# Mutating a minibinder against a HicB-like antitoxin

The starting design is an 82-residue minibinder that lays helices 1 and 4 against its target, a HicB-like antitoxin domain-containing protein. All structures and binding outcomes here are computational predictions, with no experimental measurements behind them.

Target sequence: MRYPAHYIYPVVVEKADDDGIGMYFPDFPGTAILAADITDGIKRAKEMLIDILLDLEEQGKDVPKPSDPTGIDLLDPSDRIVFIEVFMPPYRDEDANKTVTKNCTLPKWLRDAGEAAGLNFSQLLQYAIKQQLGLTDKH

Starting design: MSVEFVVKVLRRLLRQLKENEPGVDADSERAFRRFIEAFASGDPGRFERALAEVRRKFAGIFKRVHYRALDMIREFFLKLNQ

On helix 1, the binder's Phe5 rests against target residues 14–16, 21 and 22, while its Arg12 pairs with target Glu14. Its Leu13, Gln16 and Asn20 follow the target loop at Pro29 and Gly30. Helix 4 forms salt bridges with a target helix carrying Arg44, Asp51 and Asp55. Hydrophobic side chains from both binder helices meet around target Leu34.

## Arg15→Asn

Binder Arg15, on helix 1, only grazes target Leu75.

Q: Does Arg15→Asn give better predicted affinity than the starting design has?

A: No, about equal affinity. Asn15 makes no lasting target contact, which suggests that this position contributes little. The starting design remains the running best.

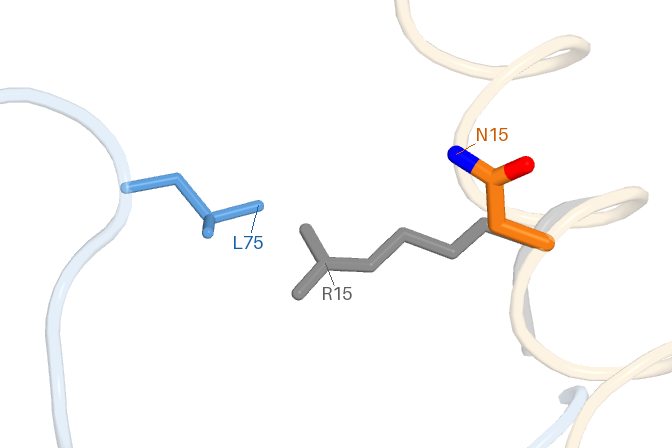
Arg15→Asn near target Leu75, with the old side chain in gray, the new one in orange and the target in blue. These views use one predicted model apiece and draw its polar contacts as dashes; the text counts only contacts that most of the models share.

## Phe5→Asn/Glu75→Tyr

Binder Phe5 covers the target patch around Ala16 and Ile21, and Glu75 on helix 4 pairs with target Arg44.

Q: How does Phe5→Asn/Glu75→Tyr affect the modelled bound state?

A: It is destabilised, and the pair is dropped. Asn5 reaches only target Ala16, and Tyr75 finds no steady partner. Lost packing and the lost salt bridge could both contribute.

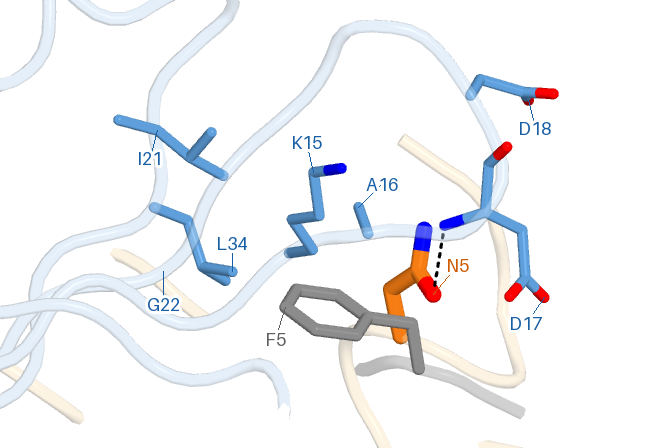
Phe5→Asn among target residues including Ala16, Ile21 and Gly22.

## Phe5→Gln/His66→Ser

The binder's Phe5 ring spans the target's strands, while its His66, on helix 4, sits against target Gly30.

Q: Is Phe5→Gln/His66→Ser predicted to make a better binder?

A: No, a far worse one. Gln5 keeps only target Ala16, Ser66 hardly reaches the loop, and the salt bridge to target Arg44 disappears. An amide seems a poor substitute for the broad ring, though neither mutation is tested alone.

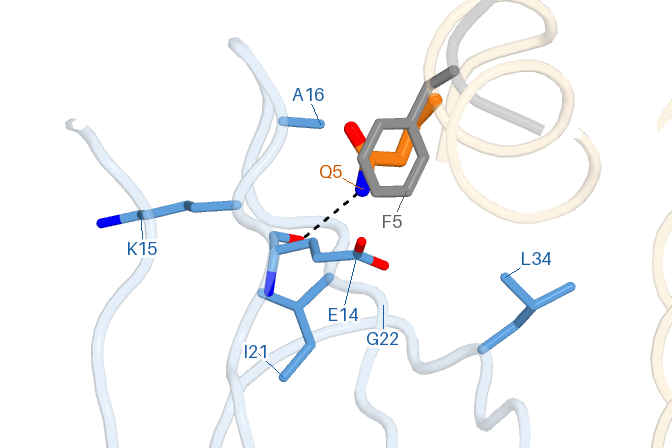
Phe5→Gln with target Glu14, Lys15, Ala16, Ile21, Gly22 and Leu34.

## Val6→Ala/Arg68→Met

Binder Val6 touches target Leu34 from helix 1, and Arg68 on helix 4 pairs with target Asp51.

Q: True or false: the Val6→Ala/Arg68→Met design is predicted to bind less tightly than the running best.

A: False; binding is roughly equal, and neither mutation is kept. Ala6 loses its contact, while Met68 lies against target Met48 and Asp51. That packing may offset the losses.

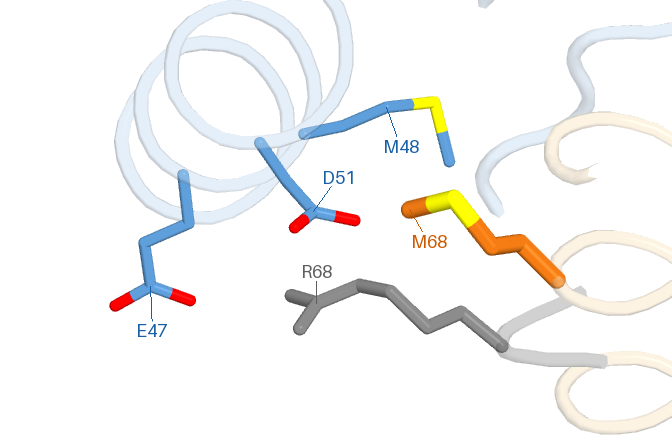
Arg68→Met beside target Glu47, Met48 and Asp51.

## Arg12→Val/Glu75→Lys

Binder Arg12 pairs with the target's Glu14, leans on its Tyr24 and hydrogen-bonds to its Thr31 backbone. Binder Glu75 pairs with target Arg44.

Q: Quick question: does Arg12→Val/Glu75→Lys improve predicted binding?

A: No, it binds far worse, and no reliable pose emerges from which to read contacts. Plausibly, valine cannot replace arginine's reach and charge, while lysine repels target Arg44. The starting design stays.

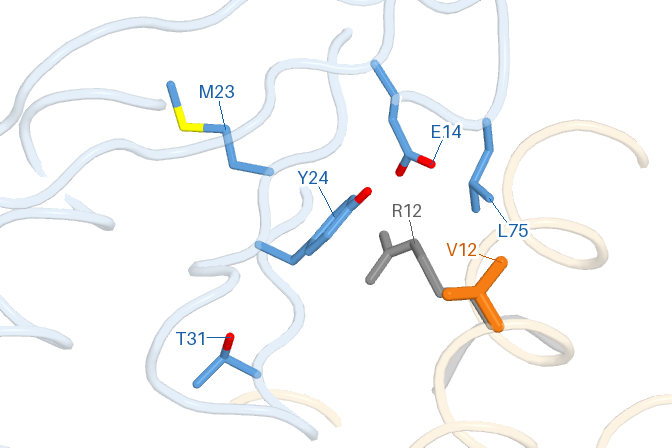
Arg12→Val, laid onto the earlier design's pose, near target Glu14, Tyr24 and Thr31.

## Gln16→Glu/Arg68→Tyr

Binder Gln16 hydrogen-bonds to the backbone of target Gly30, and binder Arg68 forms a salt bridge with target Asp51.

Q: Does the Gln16→Glu/Arg68→Tyr design hold the target more tightly?

A: By prediction, yes, and it becomes the running best. Glu16 keeps the backbone bond, while Tyr68 has no steady contact. Binder Leu13 gains target Ala32 and binder Val65 gains target Gly30, but other packing is lost. The contacts do not clearly explain the improvement.

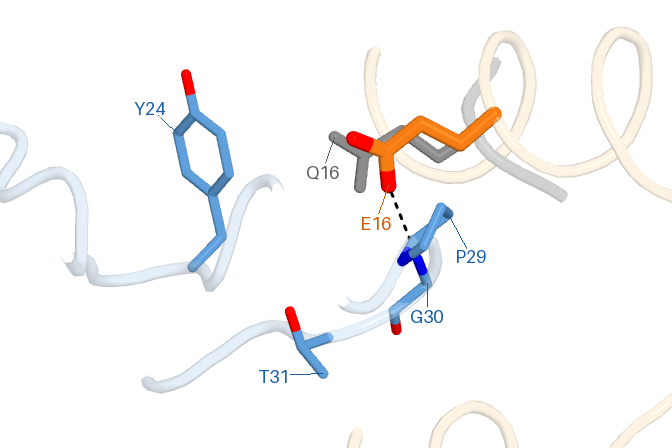
Gln16→Glu with target Tyr24, Pro29, Gly30 and Thr31.

## Phe5→Tyr/Ala69→Gly

Binder Phe5 still covers its strand patch, while Ala69 on helix 4 only brushes target Gly30 and Ala32.

Q: Does Phe5→Tyr/Ala69→Gly give better predicted affinity than the running best has?

A: No, poorer affinity. Tyr5 hydrogen-bonds to the target's Glu14 but leaves its Lys15 and Ile21. The hydroxyl may displace the ring, and flexible glycine may weaken helix 4.

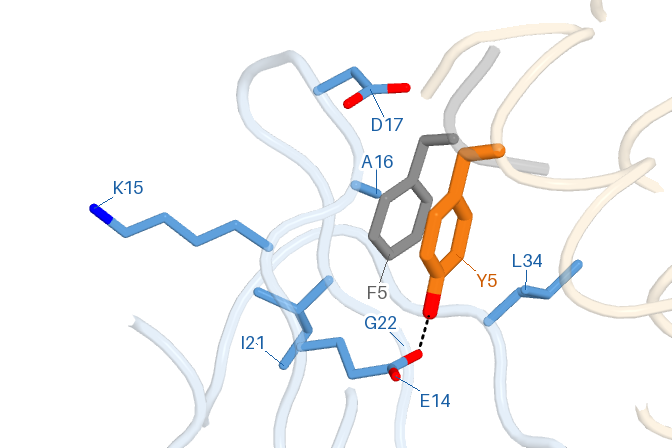
Phe5→Tyr among target residues including Glu14, Ala16, Ile21 and Gly22.

## Tyr68→Arg/Phe76→Gln

On binder helix 4, Tyr68 lacks a steady partner and Phe76 rests on target Leu34.

Q: How would you characterise the impact of Tyr68→Arg/Phe76→Gln on the modelled bound state?

A: It is stabilised, and both mutations join Glu16 in the running best. The restored Arg68 lies along target Met48 and forms salt bridges with target Glu47 and Asp51, while Gln76 still touches target Leu34. Matching that acidic patch is a likely benefit, although the two mutations cannot be separated.

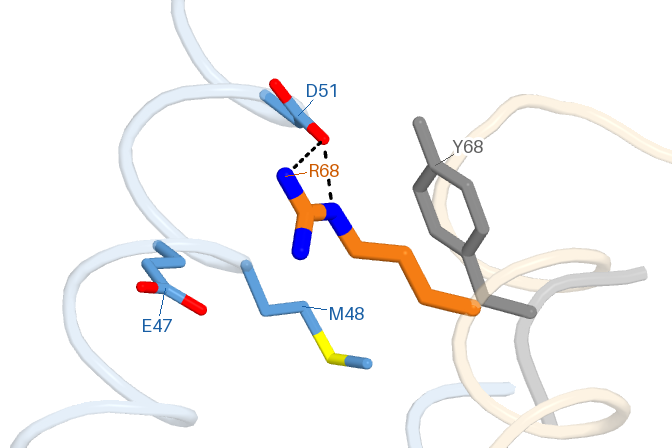
Tyr68→Arg beside target Glu47, Met48 and Asp51.

## Glu16→Gln/Met72→Asp

Binder Glu16 touches the target's Pro29 and bonds to its Gly30 backbone. Met72, on helix 4, nestles against target Ile33, Leu34 and Arg44.

Q: Is Glu16→Gln/Met72→Asp expected to make a better binder?

A: No, a worse one. Gln16 keeps the backbone bond, but Asp72 only skims methionine's former partners. A short, charged side chain probably suits this largely hydrophobic spot poorly, though the reversal at position 16 may also cost something.

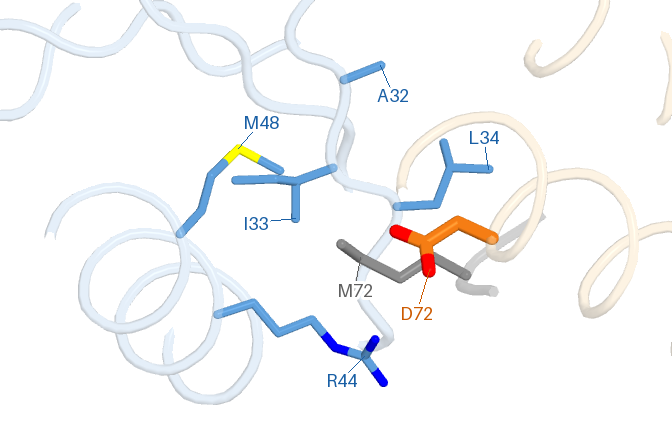
Met72→Asp with target Ala32, Ile33, Leu34, Arg44 and Met48.

## Asn20→Ile/His66→Ser

Binder Asn20 meets target Pro29, and binder His66 now makes only glancing contact with target Gly30.

Q: True or false: the Asn20→Ile/His66→Ser design is predicted to bind less tightly than the running best.

A: False; binding is roughly equal, so the pair is set aside. Ile20 keeps the proline contact and Ser66 has no lasting one. Tolerance of serine here suggests that Phe5→Gln drove the earlier large loss, albeit in a different background.

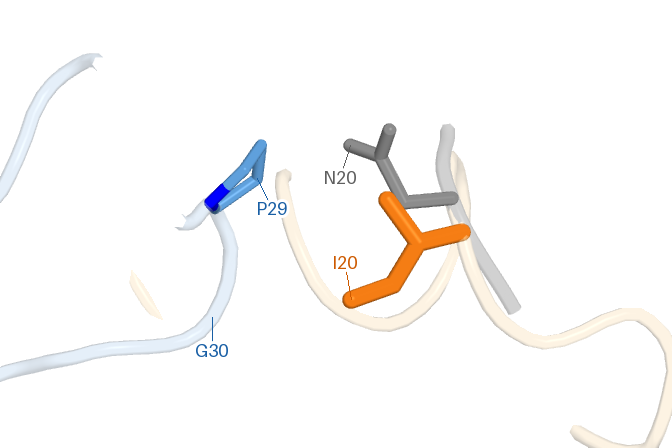
Asn20→Ile next to target Pro29 and Gly30.

## Arg64→Tyr

Binder Arg64, at the start of helix 4, forms salt bridges with target Asp51 and Asp55.

Q: Quick question: does Arg64→Tyr improve predicted binding?

A: No, it binds worse. Tyr64 hydrogen-bonds to target Asp51 and reaches target Tyr127, but cannot form salt bridges. This acidic stretch appears to prefer a positive charge to extra aromatic packing.

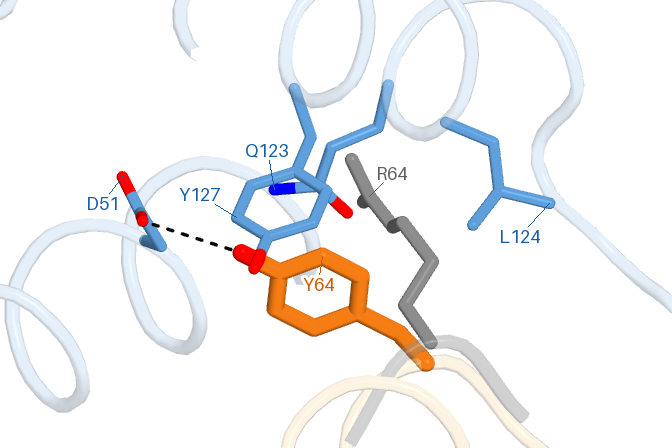
Arg64→Tyr, with the old binder laid onto the new pose, near target Asp51, Gln123, Leu124 and Tyr127.

## Ser2→Tyr/Met72→Gln

Ser2, in the binder's opening loop, makes a backbone hydrogen bond with target Asp17. Binder Met72 contacts target Ile33, Leu34 and Arg44.

Q: Does the Ser2→Tyr/Met72→Gln design hold the target more tightly?

A: Seemingly not; its predicted grip loosens. Tyr2 moves onto target Ala16, and binder Met1 loses its hold on target Asp18, Gly20 and Leu34. Gln72 bonds to the backbone of target Ala32 and Leu34. A disturbed N-terminus, lost hydrophobic packing or both could be responsible.

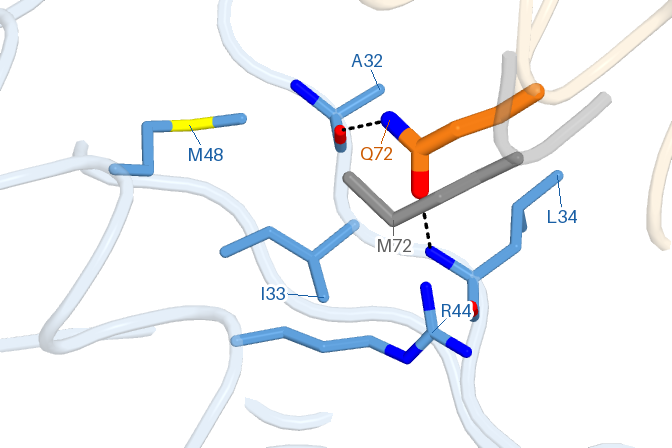
Met72→Gln with target Ala32, Ile33, Leu34, Arg44 and Met48.

## Glu16→Val

Binder Glu16 lies against the target's Pro29 and hydrogen-bonds to its Gly30 backbone.

Q: Does Glu16→Val give better computed affinity than the running best has?

A: No, poorer affinity. Val16 touches both loop residues, but the hydrogen bond is gone. As this mutation stands alone, it suggests that the loop needs a polar partner here as well as packing.

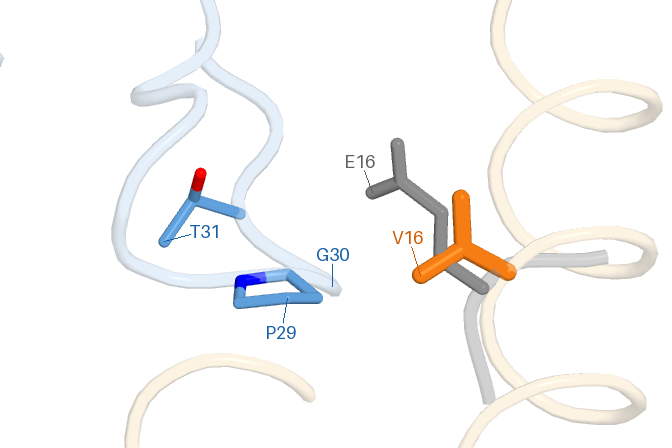
Glu16→Val beside target Pro29, Gly30 and Thr31.

## Ser2→Lys/Lys8→Tyr

Binder Ser2 has its backbone bond with target Asp17, and Lys8 on helix 1 pairs with target Glu14.

Q: What does Ser2→Lys/Lys8→Tyr do to the modelled bound state?

A: Its stability is essentially unaltered, and the running best stays. Lys2 forms a salt bridge with target Asp17, while Tyr8 touches and hydrogen-bonds to target Glu14. The charge pairing gained may balance the one given up.

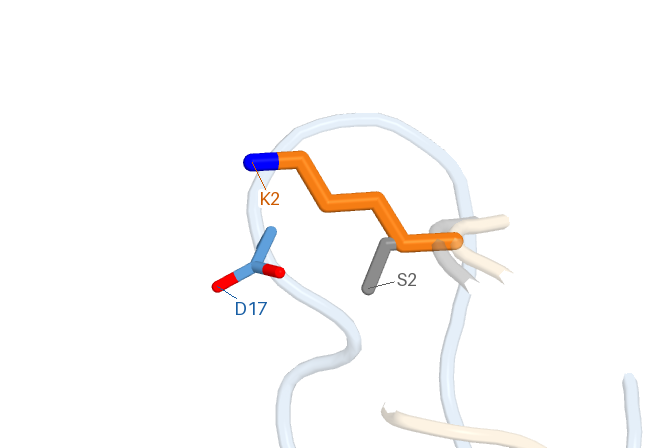
Ser2→Lys next to target Asp17.

## Arg12→Tyr

Binder Arg12 pairs with target Glu14 and leans on target Tyr24.

Q: Is Arg12→Tyr predicted to make a better binder?

A: No, a worse one. Tyr12 contacts target Tyr24 and Gly30, but the salt bridge goes, as does binder Glu16's bond to the loop. Arginine's charge and reach seem to matter, consistent with the earlier design carrying valine here.

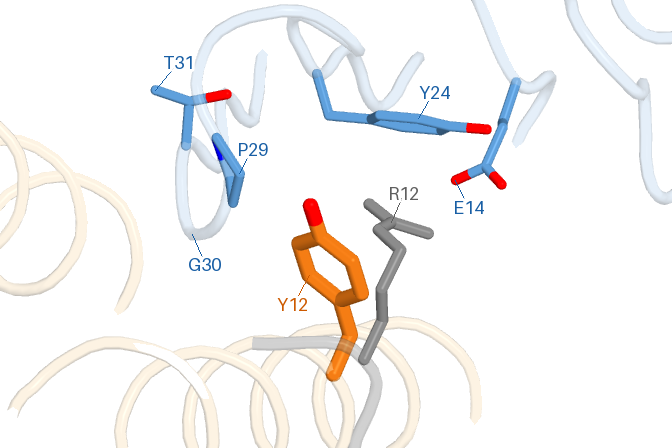
Arg12→Tyr with target Glu14, Tyr24, Pro29, Gly30 and Thr31.

## His66→Asn

Binder His66 is only just in contact with target Gly30.

Q: True or false: the His66→Asn design is expected to bind less tightly than the running best.

A: False; binding is roughly equal, and histidine stays. Asn66 gains a hydrogen bond to the target's Gly30 backbone, which may only repay the cost of removing water from these polar groups.

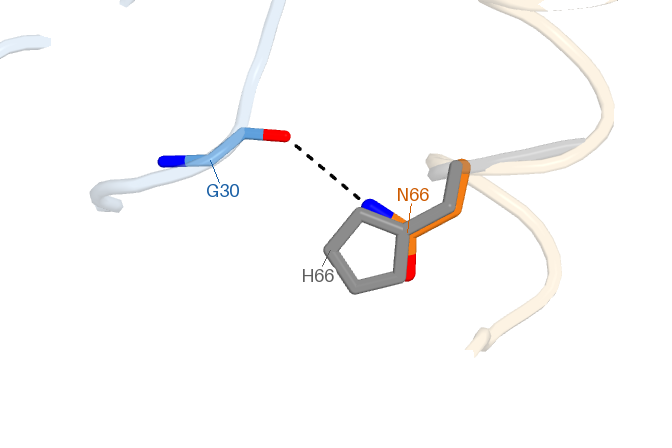
His66→Asn beside target Gly30.

## Val65→Asn

Binder Val65, on helix 4, sits against target Met48 and Ile52.

Q: Quick question: does Val65→Asn improve predicted binding?

A: Yes, binding goes up, making this the running best. Asn65 keeps the same partners. Binder Arg64 gains packing and a backbone hydrogen bond with target Asp55 but loses its salt bridge to target Asp51, and binder Lys63 approaches the like-charged target Lys61. The start of helix 4 may settle more favorably, though these mixed changes leave the cause uncertain.

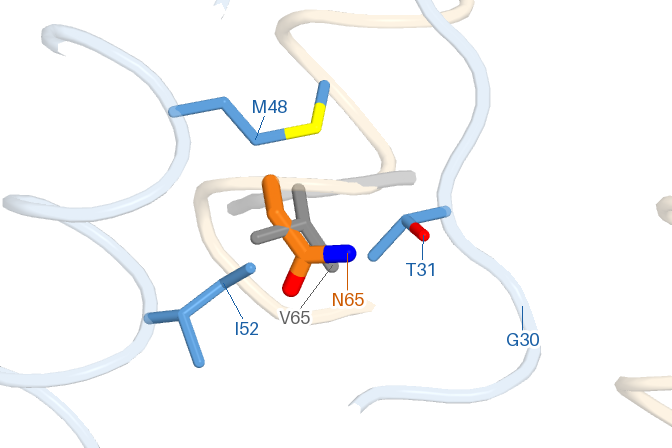
Val65→Asn with target Gly30, Thr31, Met48 and Ile52.

## The final design: Gln16→Glu/Val65→Asn/Phe76→Gln

The overall best design carries these three mutations, with position 68 back at its original arginine. It is predicted to bind far better than the start, and its interface is modelled with confidence.

Final sequence: MSVEFVVKVLRRLLRELKENEPGVDADSERAFRRFIEAFASGDPGRFERALAEVRRKFAGIFKRNHYRALDMIREQFLKLNQ

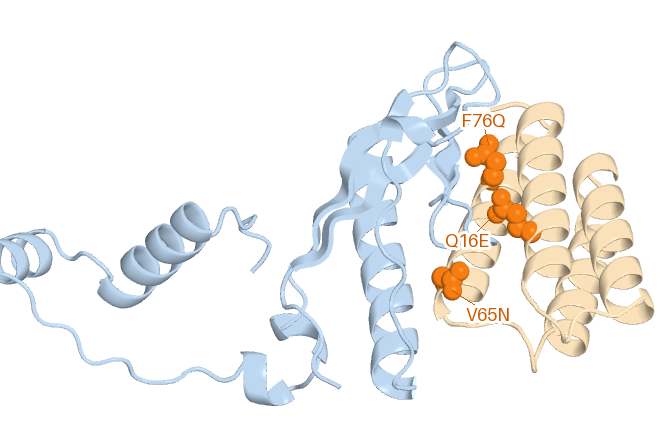
The whole final complex, with the target in pale blue, the binder in pale orange and the side chains that differ from the start as orange spheres.

## What this target wants from a binder

The predictions favor hydrophobic packing flanked by matched charges. On the binder, that means phenylalanine at 5 for the target's strands and methionine at 72 for its Ile33 and Leu34, though the evidence for both comes from paired mutations. Single mutations support arginine at 12, facing target Glu14, and at 64, facing the acidic helix around target Asp55. Arginine at 68 and glutamate at 75 extend the charge matching, with less direct support.

Polar side chains are also favored at binder position 16, where glutamate bonds to the target's Gly30 backbone, and at 65, where asparagine outperforms valine. Glutamine at 76 is carried along without a test of its own. Positions 15, 20 and 66 appear more forgiving.

The predictions argue against trading binder Arg12 or Arg64 for tyrosine, or Glu16 for valine. More tentatively, they discourage more polar replacements for Phe5 or Met72, and a positive charge facing target Arg44. New hydrogen bonds appear in several designs with no gain in predicted binding, so each should be weighed against the packing or salt bridge it replaces.